The target is a C2 domain-containing protein from Caenorhabditis: MHSNGISRGHNGDSRRSSMVDATGRFCSQPMTGSPEILVGLCYDDKHEVVSVCIEKASSLGSDNAHPPDSFIRIIGIDEFNTELSRHKTDTIKHSTQPVYSHHCTMKFSKDKVETSTVRVEVWTVTGILRRKVQIGSISIGFASSTPDANEHWHQMMQIPSQKLSDLFPLSTYEDLDKRYI

The starting design is a 70-residue helical minibinder: QRARERREMEELLAILRAIYRELRAIFSRAQQRGGRSFFRNGGNLPIFQFQQELLALFQLIAAEQRRRQQ

Structure prediction before any mutation:
């Protein structure tokens, strides 16, 4: 339970409110609130390990769709954008506010952790064929998606052995997310 | 030789990491001393922009290392 998630100054103005087509208007169905994910990070500098806690997400859906089945993929990435490690949560069925309560650890050497990244991806399982579709992501670290996520990574490193949690906005650009795979 | 070139590239990467670390330390001290006018309207935006340029440089180096190992 983190009331600090409400008092965050991390809400960027990255919503597409200014994104318009030639008619000057857009977004026929804006979502209530932006999709977000609650992530905890802890750096153990003695063992050179980052602990990642994927607690829950919110607003995973639109007004016109039933709640998705979703899981989270957690990927450790080096300074060259090369995958170092990969973890996956259980799938949470039929929820726009899934609770994953997942914990994993990733090895990041102390010489390179400052230029490393953890990418958190939200995937859904859809349709009768149970196809997996990525619907959002956030990168936290050197290749961060936002300045707040970059700052969170550095705060994690400055306060070792303490879990630091925050709500991170999810990018919902499907084309960019699919190219990553 | 290829072993010498690899060592030189790894040394370059270590230097770039050290520069990034020092620049972050400089910005951190400026934030603590300068108050809010230093980060008005953006907080850490300048360091974030520098970090994105440095990321692009790391990716160019990785592409060159991959080319030389083929």
């Amino acid at each position: 339970m983190h009331s600090n998630g409400i008092s965050r100054g991390h809400n960027g103005d990255s919503r597409r409110s200014s994104m318009v087509d030639a008619t000057g208007r857009f977004c026929s169905q804006p979502m209530t609130g932006s999709p977000e994910i609650l992530v905890g990070l802890c750096y153990d500098d003695k063992h050179e390990v980052v602990s990642v806690c994927i607690e829950k997400a919110s607003s995973l859906g639109s007004d016109n769709a039933h709640p998705p089945d979703s899981f989270i993929r957690i990927i450790g990435i080096d300074e060259f954008n090369t995958e170092l490690s990969r973890h996956k949560t259980d799938t949470i069925k039929h929820s726009t506010q899934p609770v994953y309560s997942h914990h994993c650890t990733m090895k990041f050497s102390k010489d390179k952790v400052e230029t490393s990244t953890v990418r958190v991806e939200v995937w859904t399982v859809t349709g009768i064929l149970r196809r997996k579709v990525q619907i959002g992501s956030i990168s936290i670290g050197f290749a961060s998606s936002t300045p707040d996520a970059n700052e969170h990574w550095h705060q994690m490193m400055q306060i070792p052995s303490q879990k630091l949690s925050d709500l991170f906005p999810l990018s919902t650009y499907e084309d960019l997310d699919k190219r990553y795979i | 030789q290829r072993a010498r070139e690899r060592r030189e590239m790894e040394e370059l990467l270590a230097i770039l990491r050290a520069i990034y670390r020092e620049l972050r330390a400089i910005f951190s001290r400026a934030q603590q001393r300068g108050g809010r006018s230093f980060f008005r309207n953006g907080g850490n935006l300048p360091i974030f922009q520098f970090q994105q340029e440095l990321l692009a440089l790391f990716q160019l180096i990785a592409a060159e290392q991959r080319r030389r190992q083929q």

The site comprises target loops around Phe80, Glu114 and Phe142 and a helix bearing Pro147, Asn150, Glu151 and His154. The binder meets it mainly through helices 1 and 3. Residues numbered up to 70 below are the binder's, and higher numbers are the target's. All structures and binding effects here are model predictions, not experimental findings.

## Trial 1

Against the starting design, the first incumbent, Y20N, N44L and F58Y are predicted to give a poorer binder. Tyr20 lies against target Phe142 and hydrogen-bonds to His154, while the shorter Asn20 reaches neither. Tyr58 keeps the contacts of Phe58, so the lost ring at position 20 is the likelier cause.

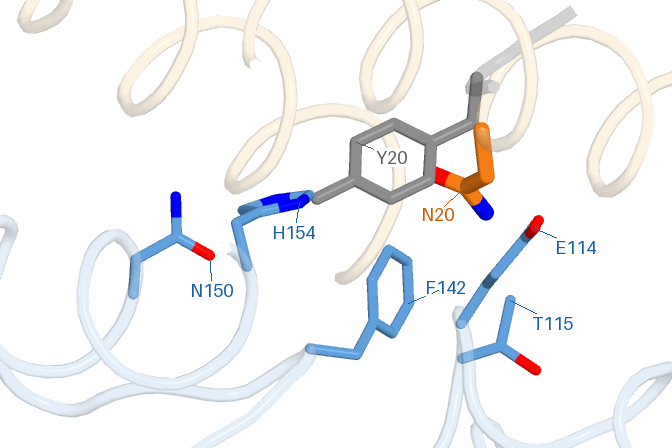
Y20N near target Thr115, Phe142 and His154, with the old side chain gray, the new one orange and target residues blue. Here and below, any dashes link polar atoms that lie close in one sampled model; the discussion ignores those that don't recur across predictions.

## Trial 2

Versus the incumbent, the variant with R17V, R21K and F48E is predicted to bind far worse. No reliable pose emerges. Plausible costs include removing the salt bridge from Arg17 to target Glu79 and putting a charge where Phe48 covers target Pro147.

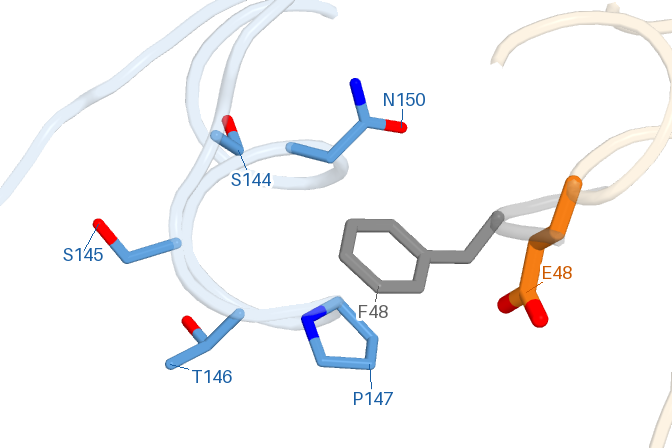
F48E, laid onto the earlier pose, near target Ser144, Thr146, Pro147 and Asn150.

## Trial 3

Should F48R, A62G and Q65L be adopted, the target is expected to be held about as tightly. Arg48 gives up most of the packing of Phe48, and Gly62 only grazes target Phe80. New contacts may compensate: Leu65 meets Phe80, and Tyr20 hydrogen-bonds to target Asn150. The incumbent stays.

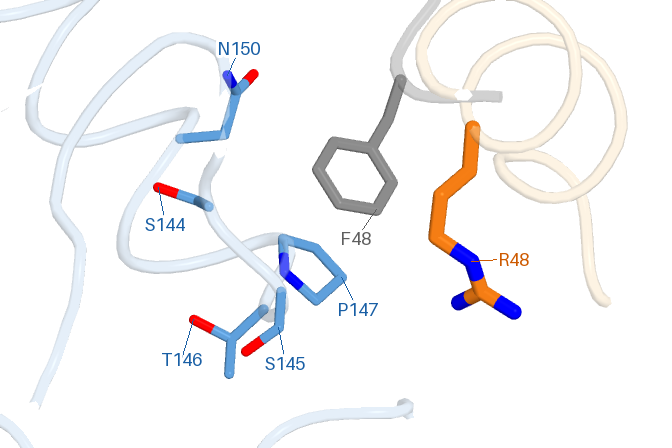
F48R near target Thr146, Pro147 and Asn150.

## Trial 4

The edits are L13R, R17W and A62V, and the predicted hold on the target is far looser. The binder cannot be placed with confidence. Arg13 would bring charge to a nonpolar contact with target Phe80, and Trp17 cannot form a salt bridge with Glu79; either could contribute.

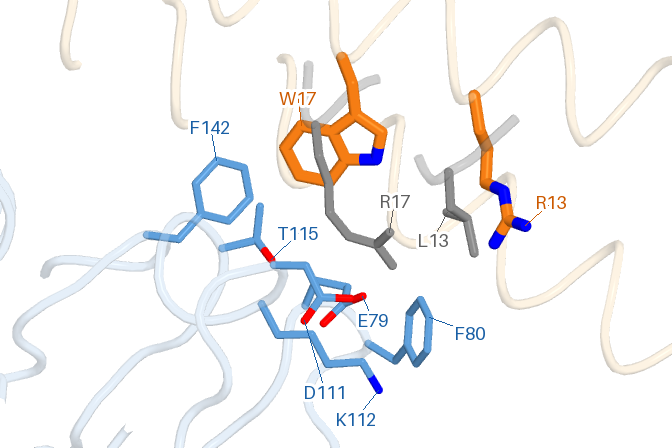
R17W and L13R near target Glu79, Phe80 and Lys112.

## Trial 5

Consider R21M, N44S and F58L, which together greatly worsen predicted binding. The pose is uncertain, leaving only the old contacts as clues. Methionine cannot keep the salt bridge from Arg21 to target Glu114, and leucine may be too small to span target Phe80 and Phe142 as Phe58 does.

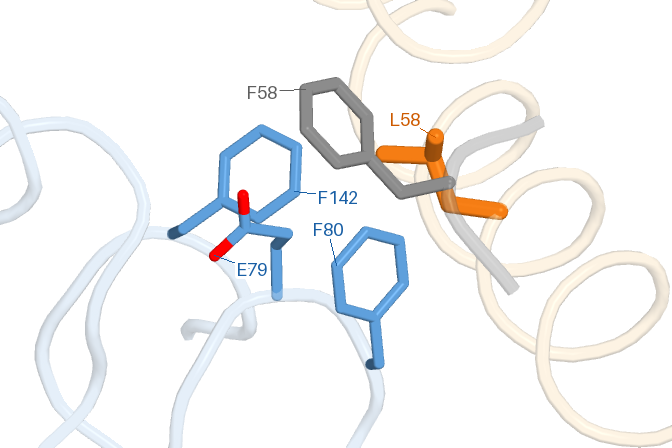
F58L near target Glu79, Phe80 and Phe142.

## Trial 6

Against the incumbent, L13P, N44A and F58R are predicted to give a far poorer binder. Again there is no dependable pose. Proline probably disturbs helix 1, while Arg58 would put a charge into a largely hydrophobic patch.

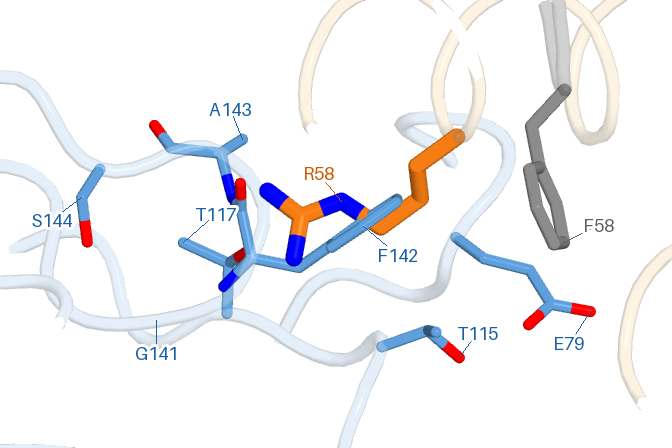
F58R, laid onto the earlier pose, near target Glu79 and Phe142.

## Trial 7

Versus the incumbent, the design with Y20E, R24D, L54I and L55E is computed to bind far worse. It settles into no clear pose. The new carboxylates face an already acidic site, and Asp24 may repel target Glu151, the partner of Arg24. Glu20 and Glu55 also replace side chains that cover target Phe142.

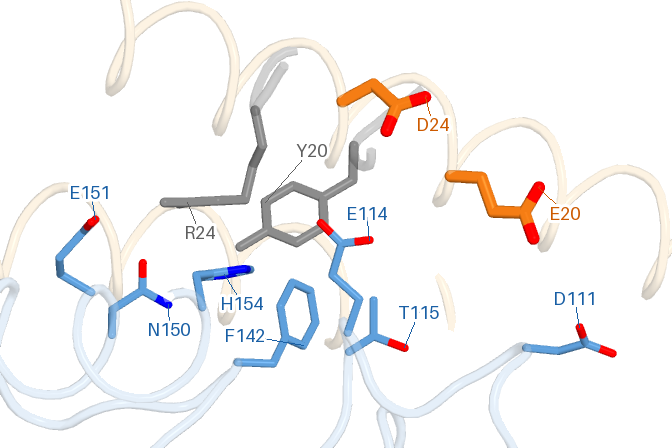
Y20E and R24D, laid onto the earlier pose, near target Glu114, Phe142, Glu151 and His154.

## Trial 8

Should R24K, L54F and Q65W be adopted, the target is expected to be held more weakly. Lys24 keeps the hydrogen bond to target His154 but loses the links to Asn150 and Glu151, and Tyr20 parts from His154. This thinner polar network may explain the decline, since Phe54 still meets target Phe142.

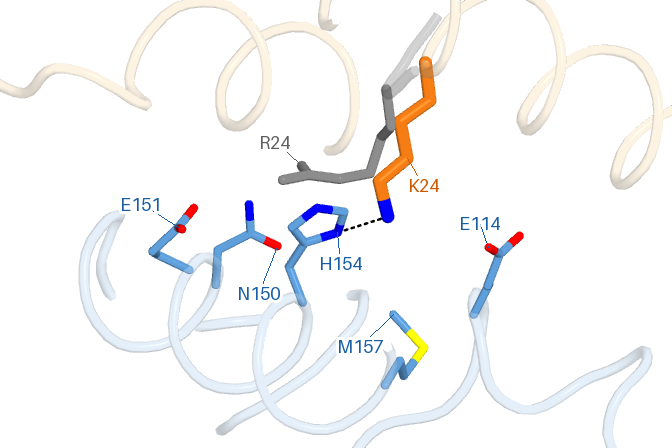
R24K near target Asn150, Glu151 and His154.

## Trial 9

The edits are N44K, F48W, L55V and A62G, and the predicted hold is far tighter. All four carry forward into a new incumbent. Trp48 lays a broader ring against target Thr146, Pro147 and Asn150, and Val55 preserves the contacts of Leu55 with Phe142 and Ala143. Lys44 and Gly62 scarcely engage the target.

Elsewhere, Tyr20 and Arg66 gain hydrogen bonds to target Asn150 and Thr82, respectively, while Gln51 and Leu54 draw back from Phe142. The binder may be better seated overall, but no single edit can be credited.

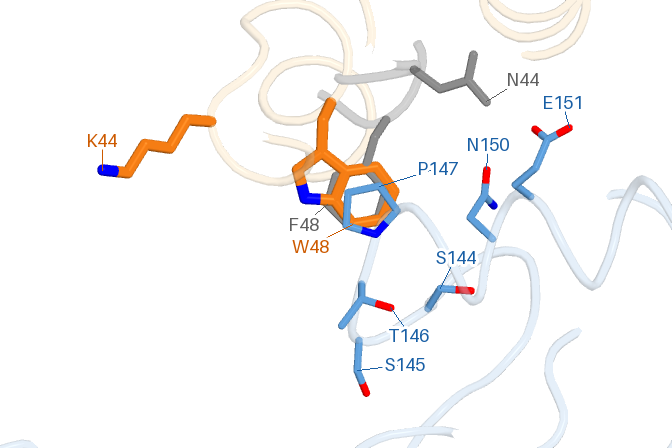
F48W and N44K near target Thr146, Pro147, Asn150 and Glu151.

## Trial 10

Consider L13A, W48F, V55A and Q65I, which worsen predicted binding relative to the new incumbent. Phe48 regains its original contacts, and Ala13 and Ile65 both touch target Phe80. However, Ala55 no longer reaches target Ala143, and Tyr20 loses its bond to Asn150. These losses may outweigh a new salt bridge from Lys44 to target Asp148.

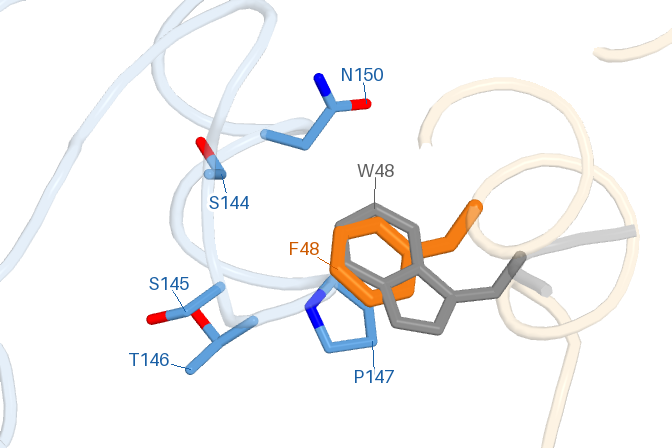
W48F near target Ser144, Thr146, Pro147 and Asn150.

## Trial 11

Against the incumbent, L13A, W48F, Q51N and F58W are predicted to leave binding about unchanged, and they are not kept. Asn51 hydrogen-bonds to the backbone of target Phe142, while Trp58 leaves that residue but keeps Glu79 and Phe80. L13A and W48F also occur in trial 10, so either they are offset here or that decline owes more to V55A or Q65I.

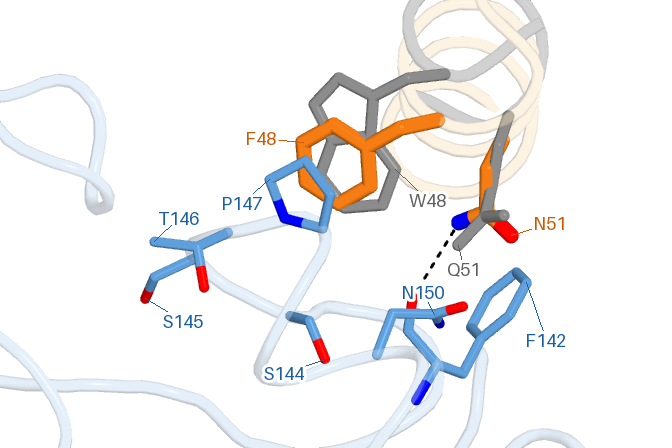
W48F and Q51N near target Phe142, Pro147 and Asn150.

## Trial 12

Versus the incumbent, the variant with R17K, R24V and Q65L is predicted to bind better, and it becomes the incumbent. The salt bridges to target Glu79 and Glu151 disappear: Lys17 rests against Thr115, and Val24 retains only packing against His154. Leu65 makes no lasting contact, but Gln59 and Arg66 now meet target Phe80, and Arg66 pairs with Asp78. These gains along helix 3 may outweigh exposed salt bridges, which often contribute little in water.

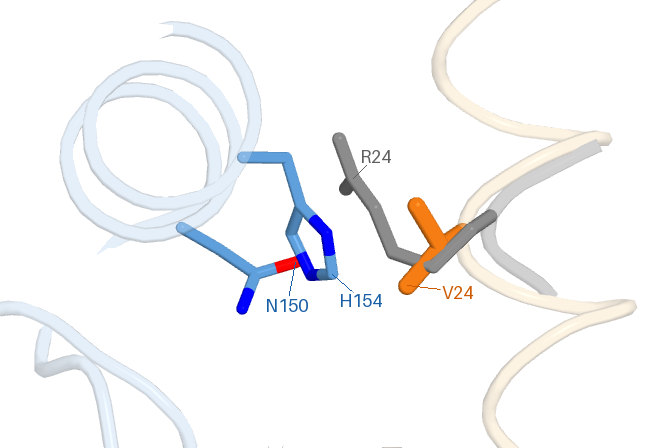
R24V near target Asn150 and His154, with the old binder laid onto the new pose.

## Trial 13

Should L12R, Y20L and K44R be adopted, the target is expected to be held far more weakly. Leu20 still touches target Phe142 but lacks the hydroxyl to bond with Asn150 and His154, and the binder shifts. A new salt bridge from Arg44 to target Asp148 apparently cannot compensate.

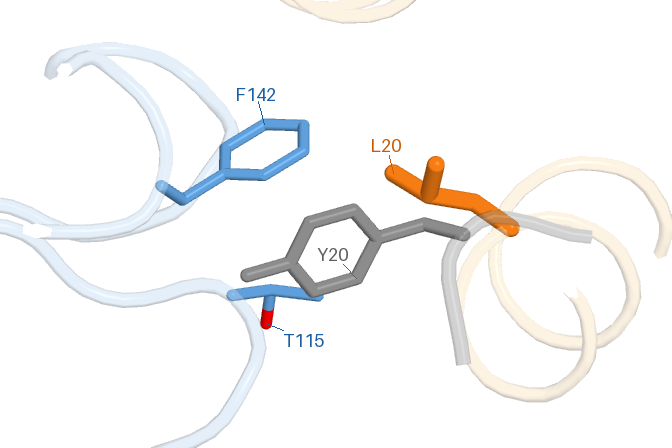
Y20L near target Thr115 and Phe142, with the old binder laid onto the new pose.

## Trial 14

The edits are Y20L, K44S and A63R, and the predicted hold is far looser. The pose moves again, with Leu20 retaining only target Phe142. Neither Ser44 nor Arg63 makes a stable contact, which points toward the loss of Tyr20.

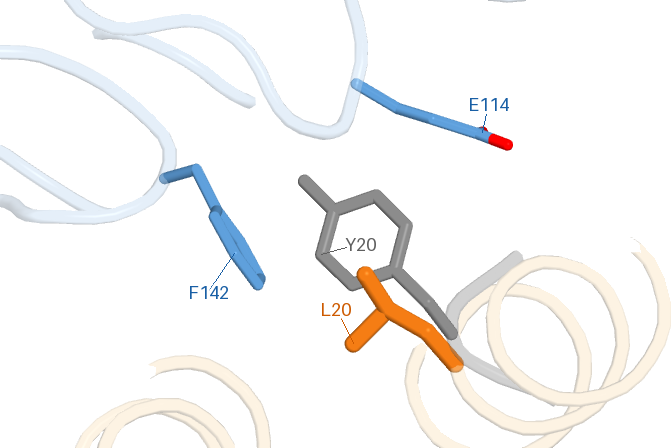
Y20L near target Glu114 and Phe142, with the old binder laid onto the new pose.

## Trial 15

Consider Y20L, S37G, N41S and Q59E, which greatly worsen predicted binding. In the displaced pose, Leu20 has no persistent partner, and Glu59 keeps target Asn81 but loses Phe80. Y20L is the edit shared with the two preceding trials, making it the likeliest cause, although none tests it alone.

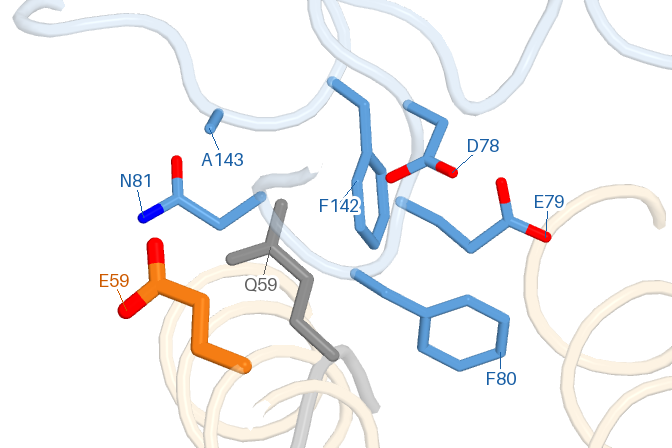
Q59E near target Glu79, Phe80 and Asn81.

## Trial 16

Against the incumbent, K17I, K44E and Q59M are predicted to give a comparable binder, and they are not kept. Ile17 trades target Thr115 for Phe142, and Met59 leaves Phe80 while adding Glu79, Phe142 and Ala143, exchanges that may balance out. Position 44 has no regular contact with either charge.

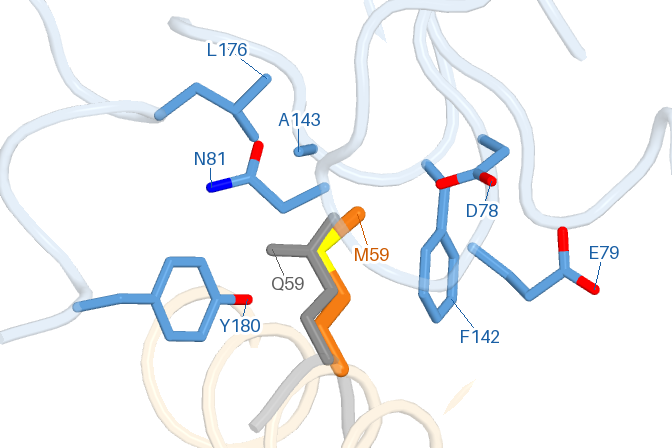
Q59M near target Glu79, Asn81, Phe142 and Ala143.

## Final design and target preferences

The best design is that of trial 12, which carries R17K, R24V, N44K, F48W, L55V, A62G and Q65L and is predicted to bind far better than the start.

Final sequence: QRARERREMEELLAILKAIYRELVAIFSRAQQRGGRSFFRNGGKLPIWQFQQELVALFQLIGAELRRRQQ

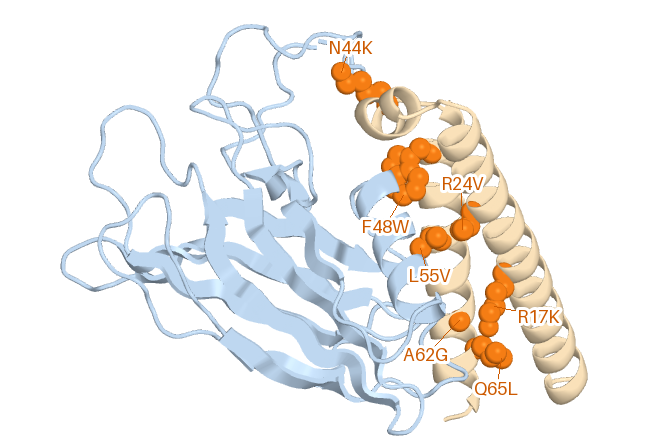
The final complex, with the target pale blue, the binder pale orange and side chains that differ from the start as orange spheres.

The predictions most clearly favor tyrosine at binder position 20, whose ring meets target Phe142 and His154 while its hydroxyl bonds to Asn150 and His154. They also favor an aromatic ring at 48 over target Pro147, another at 58 beside Phe80, and a branched hydrophobic residue at 55 that reaches both Phe142 and Ala143. Around this core, Arg21 and Arg66 pair with target Glu114 and Asp78, whereas positions 17 and 24 can do without salt bridges.

Because the edits come in groups, what to avoid is inferred. The predictions disfavor replacing Tyr20, adding acidic side chains at 24, 48 or 55, placing arginine or proline at 13, and removing the ring at 58.